The target was a peptidase M23 domain-containing protein from Halomonas.

Target sequence: MLIQAREGMPVKAVHAGRVVFADWMRGFGNLLILDHGDQVMTLHAHLQQFHVEVGQAVSGGDTIGTVGTSGGHESSALYFEVRRNGDPIDPQAWIARR

Starting nanobody, numbered sequentially along the chain rather than by an antibody scheme: QVQLVESGGRLVQTGGSLRLSCAASGDSFTINTMGWFRQAPGKEREFVAAITWIRGRTYYADSVAGRFTISRDNAKNTVALQMNSLKPEDTAIYYCAALVMDDGGRITLYWGQGTQVTVSS

A model of the two together, with the target as the first chain:
């Protein structure tokens, strides 16, 4: 899911979780992955900067990074994905249920 | 598919040391990060330590910093956790976790079945 935003805009955690990945990855650019328990993860790709590091716990609403264009030359946007048991699920359905 | 197999959990006395190991196996995968979590009875699973695969950067929970050391062997696709100065509050099931990318670029977080560590007084 692509969310339009200006480069440098804060990216916030949608739910409490823990950082399990915060580094560059081919195809994703700067990629941040949160583990939320209950076999749910959120992925945040093409970031400009990370504001958290692996192992750090976060609360819902915490700034975890900034929007960027890493891994592409298109207009800035956040790539956001929710996975349950490794399978992508509808992010809006998961967010609405919390 | 990637499988994680932990080993090394056992009963040890307070102040003792223990080394856990975890091996990743499977077909056509790239490890990005491996690490350890633990879960004590009646508590939520908590982060213990992690190491990034290419750069080798290490991260530790405050509760274990200075006592535990994570390391990796890239050739064997293994991660180890050296646990020193063990305390009763370190008693838990220790789970290996790996963030892995496959040839299609799919990213999956794999978990092991866990290995029991018990620290007696």
């Amino acid at each position: 899911m692509l969310i339009q935003a200006r480069e440098g805009m804060p990216v916030k955690a949608v739910h409490a979780g823990r950082v399990v990945f915060a580094d560059w990855m081919r195809g994703f650019g700067n990629l941040l992955i949160l583990d939320h328990g209950d076999q749910v993860m959120t992925l945040h790709a093409h970031l400009q900067q990370f504001h958290v590091e692996v192992g750090q716990a976060v609360s819902g609403g915490d700034t975890i990074g900034t929007v960027g264009t890493s891994g592409g030359h298109e207009s800035s946007a956040l790539y956001f994905e929710v996975r349950r048991n490794g399978d992508p699920i509808d992010p809006q359905a998961w967010i609405a249920r919390r | 598919q990637v499988q994680l197999v932990e080993s090394g959990g056992r009963l040890v006395q307070t102040g003792g040391s223990l080394r856990l190991s975890c091996a990743a196996s499977g077909d056509s995968f790239t490890i990005n990060t491996m690490g350890w979590f633990r879960q004590a009875p009646g508590k939520e699973r908590e982060f213990v330590a992690a190491i990034t695969w290419i750069r080798g950067r290490t991260y530790y929970a405050d509760s274990v910093a200075g006592r535990f050391t994570i390391s990796r062997d890239n050739a064997k696709n293994t991660v180890a956790l050296q646990m020193n100065s063990l305390k009763p509050e370190d008693t838990a099931i220790y789970y290996c976790a790996a963030l892995v990318m496959d040839d299609g670029g799919r990213i999956t977080l794999y978990w092991g079945q866990g290995t029991q560590v018990t620290v007696s007084s």

All structures and binding outcomes described here were computed, and none was measured in an experiment.

## Candidate 1: R55L

With the mutation R55L in CDR2, the nanobody was predicted to bind worse than its parent, the starting design. Arg55 had formed a salt bridge with the target's Asp23. Leucine has no charge to offer a carboxylate, and the mutant could not be placed reliably on the target. Loss of the ion pair was the likely cause, and the arginine stayed.

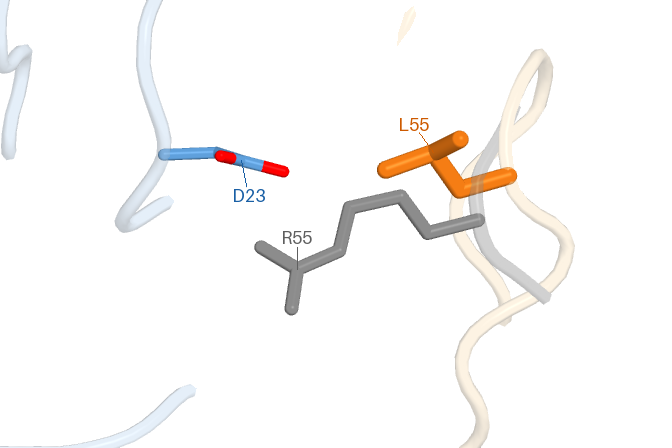
R55L beside the target's Asp23, with the old side chain in gray, the new one in orange and target residues in blue. Only one of the repeated predictions is pictured each time, with dashes for its possible hydrogen bonds; the description keeps to bonds found in a majority of the models.

## Candidate 2: T33N and G105R

Pairing T33N in CDR1 with G105R in CDR3 gave a candidate predicted to bind better. Thr33 had only grazed the target's Val20 and Phe21, whereas Asn33, whose amide reaches farther than a threonine hydroxyl, made a hydrogen bond to the backbone of Val20. Gly105 had no consistent partner, but Arg105 made a backbone hydrogen bond with the target's Arg83.

Either new bond could have contributed, and the two mutations were never tested apart. Both were carried forward in the new parent.

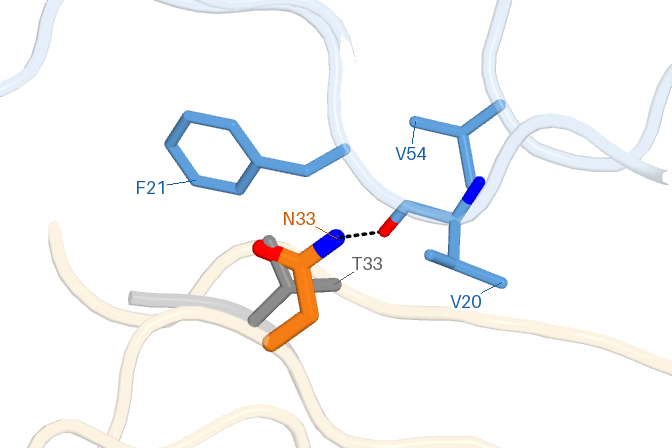
T33N with the target's Val20, Phe21 and Val54.

## Candidate 3: I107V and L109N

Two CDR3 mutations, I107V and L109N, together led to a prediction of far worse binding. In the parent, Ile107 rested against the target's Phe28 and Leu109 against its Asp35. Valine shortened the first side chain by a carbon, while asparagine made the second polar. No dependable pose emerged. Reduced nonpolar contact was a plausible explanation, although the blame could not be divided between the sites, and neither mutation was kept.

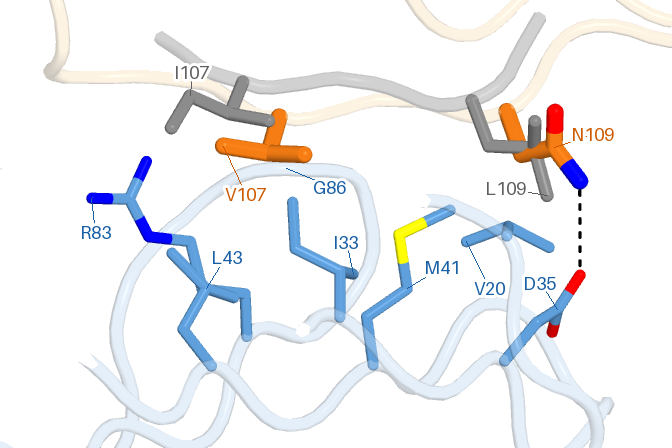
I107V and L109N among target residues including Val20, Ile33, Asp35 and Met41.

## Candidate 4: L109T

The single CDR3 mutation L109T was also predicted to bind far worse. The parent's Leu109 lay against the target's Asp35, but with threonine the position of the nanobody became uncertain. A hydroxyl might seem a better neighbor for aspartate than a hydrocarbon is. Threonine, however, is shorter and branches close to the backbone, so the result suggested that leucine's reach and shape mattered more than a polar match. Leu109 was retained.

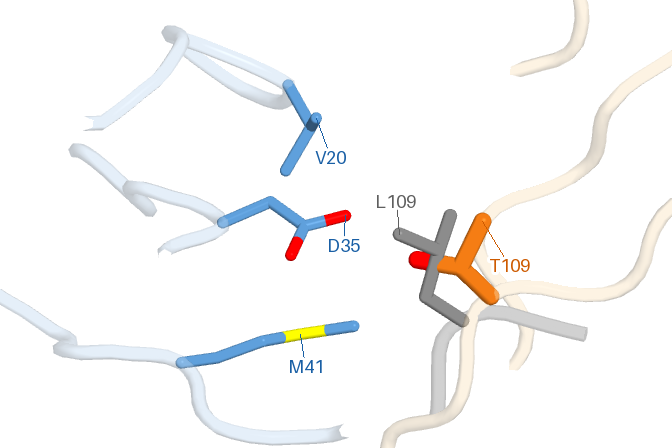
L109T near the target's Val20, Asp35 and Met41.

## Candidate 5: L99D and I107P

Predicted binding was far worse when L99D and I107P were introduced into CDR3. The parent's Leu99 sat against the target's Phe21 and Met41, and its Ile107 against Phe28. The double mutant yielded no trustworthy complex. Aspartate would pay a desolvation penalty among these nonpolar groups, while proline would restrict the loop and remove a backbone NH. Either effect might have sufficed, and both mutations were discarded.

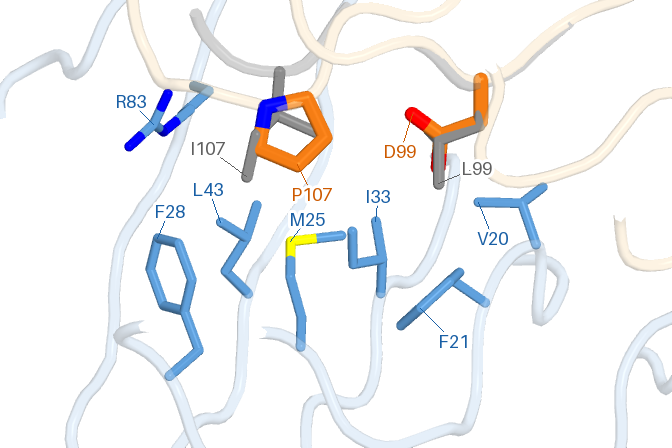
L99D and I107P laid onto the parent's pose, near target residues including Phe21, Phe28 and Ile33.

## Candidate 6: N32D and T108G

A candidate carrying N32D in CDR1 and T108G in CDR3 was predicted to bind worse. Asn32 had touched the target's Phe21 and Met25, but Asp32 kept only Met25. Thr108 had brushed the target's Met41, Asn85 and Gly86, and glycine made no lasting contact there. The nanobody's Leu99 also lost touch with Met41.

A charge beside nonpolar side chains and a more flexible CDR3 were both possible reasons for the looser fit. The parent remained unchanged.

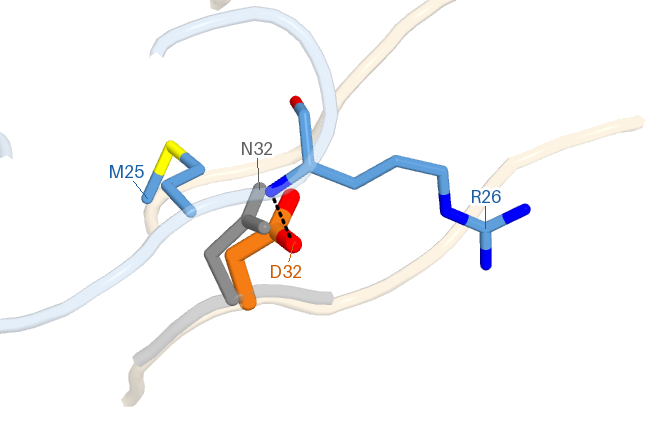
N32D near the target's Met25 and Arg26, with the parent laid onto the new pose.

## Candidate 7: L99Q and R106Y

The CDR3 combination of L99Q and R106Y was predicted to bind far worse. Besides the contacts of Leu99 with the target's Phe21 and Met41, the parent had a salt bridge from Arg106 to the target's Asp87 and a hydrogen bond from the same arginine to the backbone of Asn85. Glutamine put a polar amide at the nonpolar site, and tyrosine could not supply the charge for the ion pair. The pose was left unresolved, so neither explanation could be singled out, and the candidate was dropped.

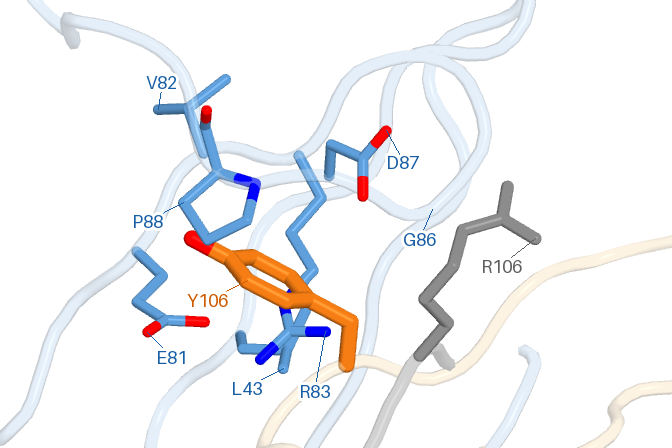
R106Y laid onto the parent's pose, near target residues including Arg83, Gly86 and Asp87.

## Candidate 8: I107H

On its own, I107H in CDR3 gave far worse predicted binding. Where Ile107 had leaned on the target's Phe28, His107 touched Phe28, Ile33, Leu43 and Arg83, and hydrogen-bonded to Arg83 as well.

These added contacts did not explain the outcome. One possibility was that partly burying a polar imidazole among hydrophobic side chains cost more than the hydrogen bond returned. A residue could evidently touch more of the target without suiting it better, and isoleucine was kept.

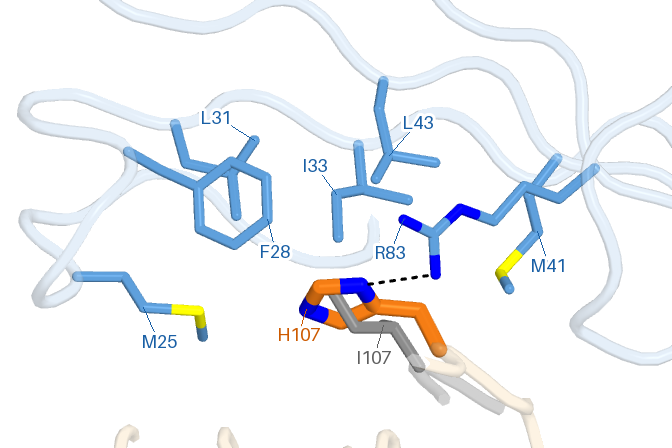
I107H among target residues including Phe28, Ile33, Leu43 and Arg83.

## Candidate 9: L99V and M101F

The mutations L99V and M101F, both in CDR3, produced a nanobody predicted to bind far worse. Leu99 had met the target's Phe21 and Met41, and Met101 had lain against its Met25. Both replacements were hydrophobic, yet no convincing pose was found. Valine may have been too short, or the rigid phenyl ring may have failed to fit where flexible methionine did. Preserving nonpolar character was not enough, and the pair was rejected.

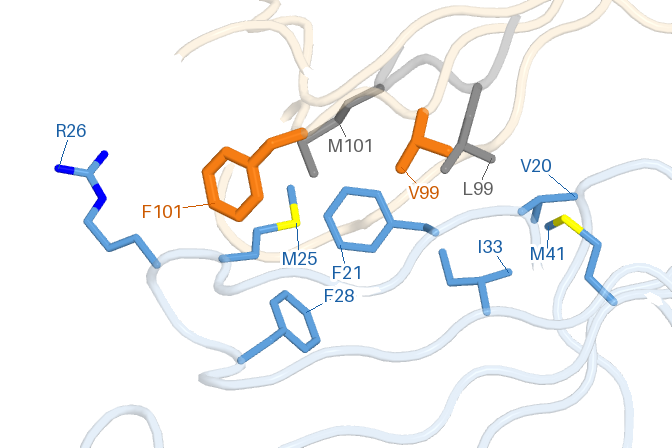
L99V and M101F near target residues including Phe21, Met25 and Met41.

## Candidate 10: L99Y and R106S

For L99Y combined with R106S in CDR3, the prediction was again far worse binding. Tyrosine could have crowded the space that Leu99 occupied beside the target's Phe21 and Met41. Serine, short and neutral, could not reproduce the salt bridge from Arg106 to the target's Asp87. With no reliable complex to inspect, both explanations remained inferences, and the parent stood.

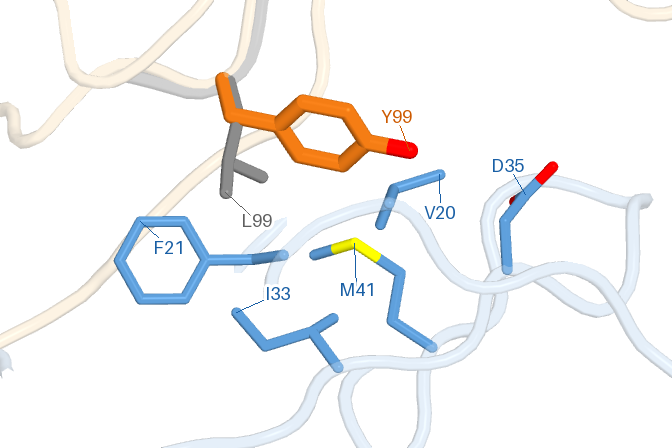
L99Y laid onto the parent's pose, near target residues including Val20, Phe21 and Met41.

## Candidate 11: L109Y

Introducing L109Y into CDR3 made predicted binding worse. Tyr109 gave up leucine's contact with the target's Asp35 and settled against Val20 and Met41 instead. These nonpolar partners may explain why tyrosine was less damaging than threonine had been. Since both the larger and the smaller residue fell short, the site appeared to favor leucine's particular size and shape, and leucine stayed.

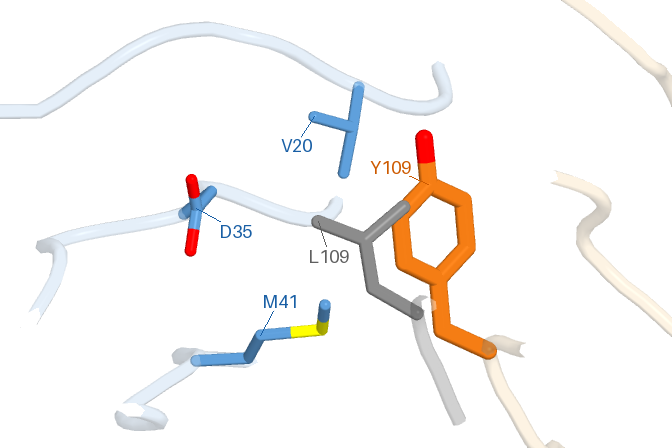
L109Y with the target's Val20, Asp35 and Met41.

## Candidate 12: N32L and I107T

The candidate with N32L in CDR1 and I107T in CDR3 was predicted to bind worse. Leu32 kept the same target neighbors as asparagine, Phe21 and Met25. Thr107 left the target's Phe28 and instead touched and hydrogen-bonded to Arg83, while the nanobody's Leu109 gained contact with Met41.

As with histidine, a polar residue at position 107 found Arg83 without the design benefiting overall. This pair alone could not establish which mutation was responsible, and it was not adopted.

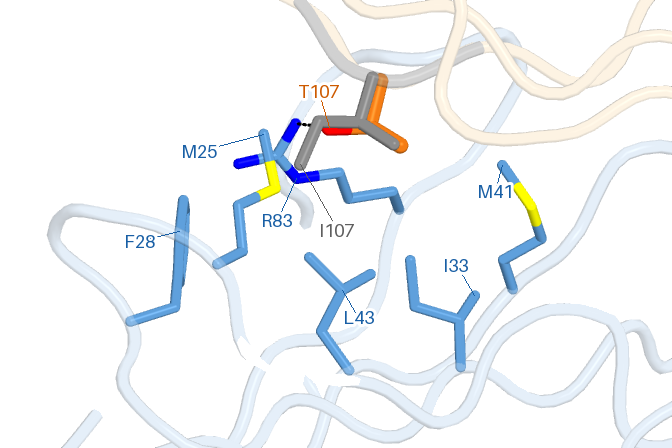
I107T among target residues including Phe28, Ile33 and Arg83.

## Candidate 13: R55E and L109Y

When R55E in CDR2 accompanied L109Y in CDR3, the nanobody was predicted to bind far worse. The parent's Arg55 paired with the target's Asp23, and its Leu109 adjoined Asp35. The mutant had no well-defined pose. Because L109Y alone had caused a smaller decline from the same parent, the extra damage pointed to R55E, which presumably replaced attraction to Asp23 with repulsion. Neither mutation was carried forward.

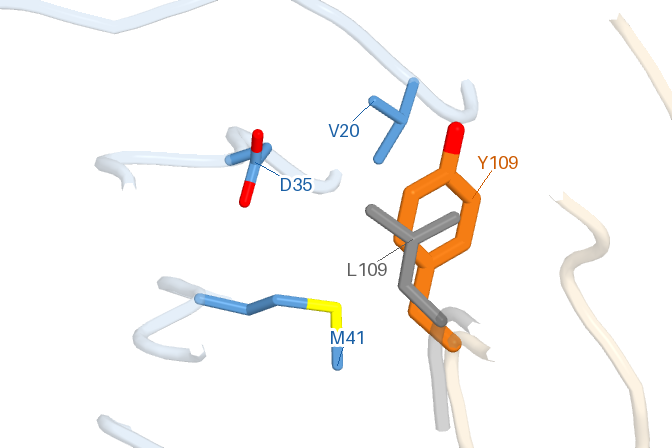
L109Y, as part of this double mutant, near the target's Val20, Asp35 and Met41.

## Candidate 14: Y59L and L99R

Far worse binding was predicted for Y59L in CDR2 together with L99R in CDR3. Tyr59 had spread its ring against the target's Glu53 and Val54, a flat surface that leucine could not match. Arginine brought a long, charged side chain to the site where Leu99 met the target's Phe21 and Met41. The complex could not be modelled with confidence, and the candidate was set aside. Every replacement of Leu99 so far had fared badly, though always alongside another mutation.

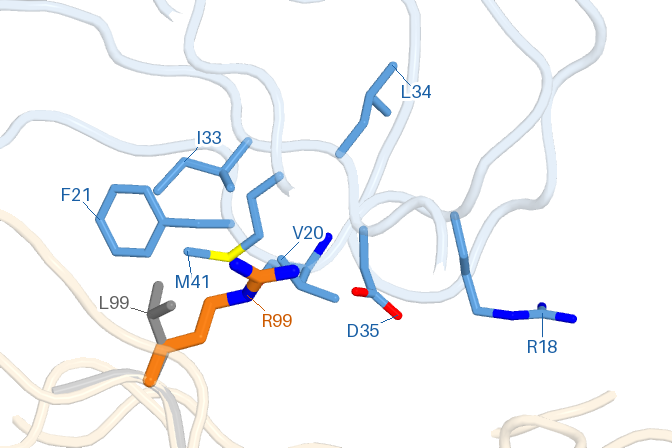
L99R laid onto the parent's pose, near target residues including Val20, Phe21 and Met41.

## Candidate 15: N32L

Tested alone, N32L in CDR1 was predicted to bind better. Leu32 contacted the target's Phe21 and Met25 just as Asn32 had, but offered them hydrocarbon in place of an amide, probably a better match. CDR3 adjusted too: Leu99 gained the target's Val20, Arg106 came against Gly86, and Ile107 moved from Phe28 to Ile33.

This candidate became the parent. It also clarified candidate 12, in which I107T had apparently outweighed a helpful mutation.

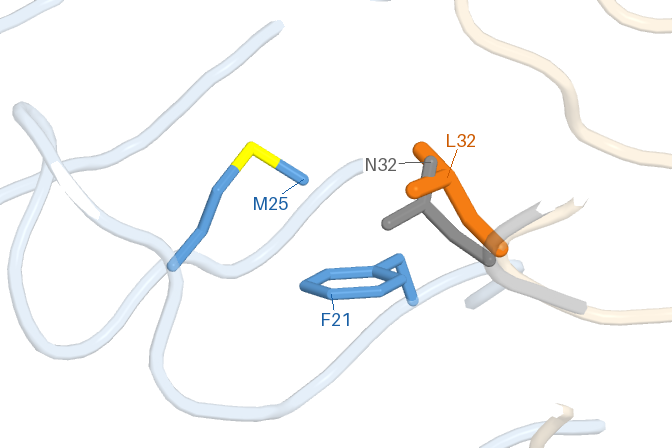
N32L against the target's Phe21 and Met25.

## Candidate 16: I107D

Relative to the new parent, I107D in CDR3 was predicted to bind far worse. Ile107 now rested on the target's Ile33, and exchanging it for aspartate left no credible pose. The target's nearby Arg83 might have seemed an inviting partner for a carboxylate. Taken with the histidine and threonine results, however, the outcome suggested that this position needed nonpolar bulk more than a polar partner for Arg83. Ile107 was retained.

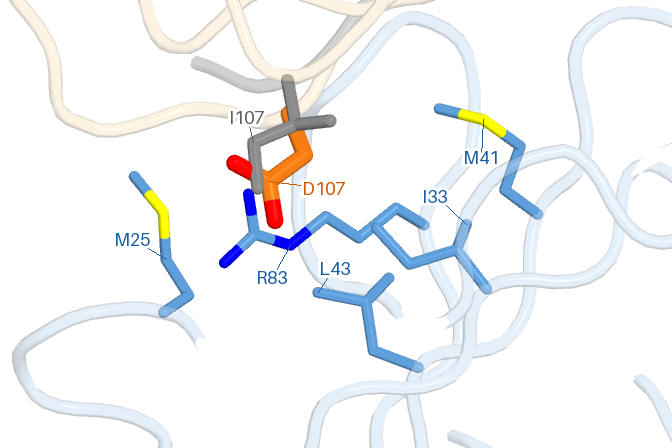
I107D near target residues including Ile33, Leu43 and Arg83.

## Candidate 17: Y59K

The CDR2 mutation Y59K resulted in worse predicted binding. Lys59 formed a salt bridge with the target's Glu53, replacing tyrosine's contacts with Glu53 and Val54. The nanobody's framework residue Phe47 shifted from the target's Arg18 to Val54, while its Leu99 lost Val20 and its Ile107 lost Ile33.

An ion pair at a protein surface competes with water, and this one apparently did not repay the loss of the ring and the disturbed packing elsewhere. The tyrosine was kept.

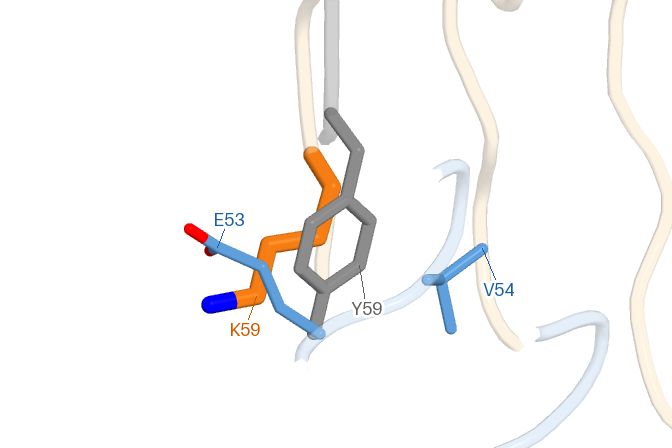
Y59K beside the target's Glu53 and Val54.

## Candidate 18: G104S and T108I

With G104S and T108I in CDR3, the nanobody was predicted to bind better. Neither Gly104 nor Ser104 engaged the target consistently, and Ile108 skimmed the target's Met41, Asn85 and Gly86 much as threonine had. The contacts therefore did not account for the gain. Serine may have limited the loop's flexibility, or isoleucine may have suited the edge of Met41, but their effects were not separated. Both mutations were kept.

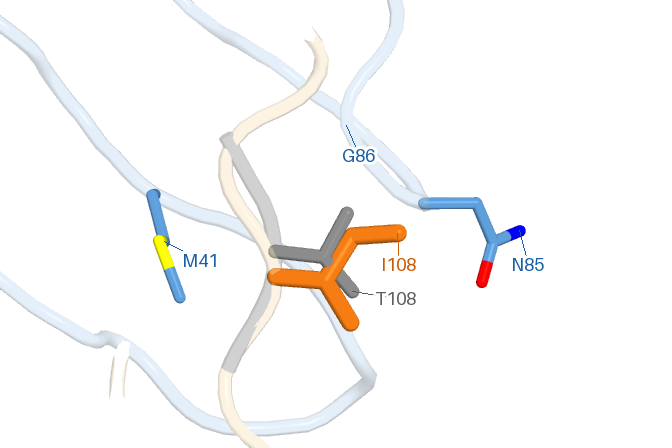
T108I near the target's Met41, Asn85 and Gly86.

## The resulting design

Candidate 18 was the best design overall, carrying N32L, T33N, G104S, G105R and T108I. Its interface was modelled with confidence, and it was predicted to bind far better than the starting nanobody.

Final sequence: QVQLVESGGRLVQTGGSLRLSCAASGDSFTILNMGWFRQAPGKEREFVAAITWIRGRTYYADSVAGRFTISRDNAKNTVALQMNSLKPEDTAIYYCAALVMDDSRRIILYWGQGTQVTVSS

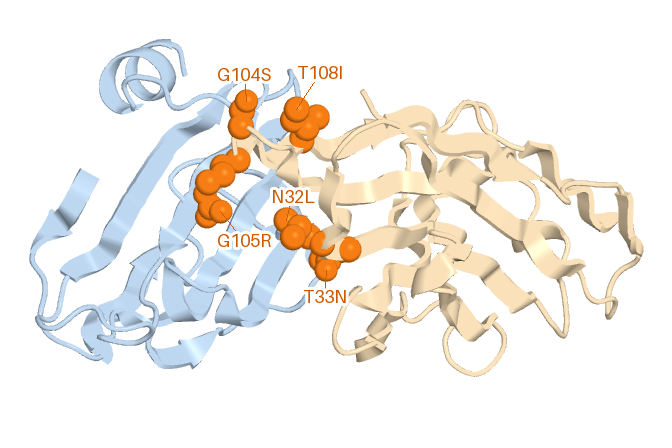
The whole final complex, with the target in pale blue, the nanobody in pale orange and the side chains that differ from the start as orange spheres.

The predictions favored well-fitted aliphatic side chains over the target's hydrophobic face: the nanobody's Leu32 against Phe21 and Met25, Leu99 against Val20, Phe21 and Met41, and Ile107 against Ile33. Leucine was also preferred at position 109, beside the target's Asp35, and Met101 lay against its Met25. The evidence for Leu99 and Met101 came only from paired mutations.

Around this core, the predictions favored a positive charge at nanobody position 55 for the target's Asp23 and an aromatic ring at position 59 over Glu53 and Val54. The pair Asn33 and Arg105 added hydrogen bonds involving backbone atoms at the target's Val20 and Arg83. The nanobody's Arg106 ended against Gly86 without its earlier salt bridge, leaving the need for its charge uncertain. Its framework residues Phe37 and Phe47, both touching the target's Arg18, were never varied.

The predictions disfavored polar or charged residues in the hydrophobic core, changes of side-chain size at positions 99 and 109, and removal or reversal of the charge at position 55. At positions 59 and 107, they favored keeping the existing packing over trading it for a new salt bridge or hydrogen bond.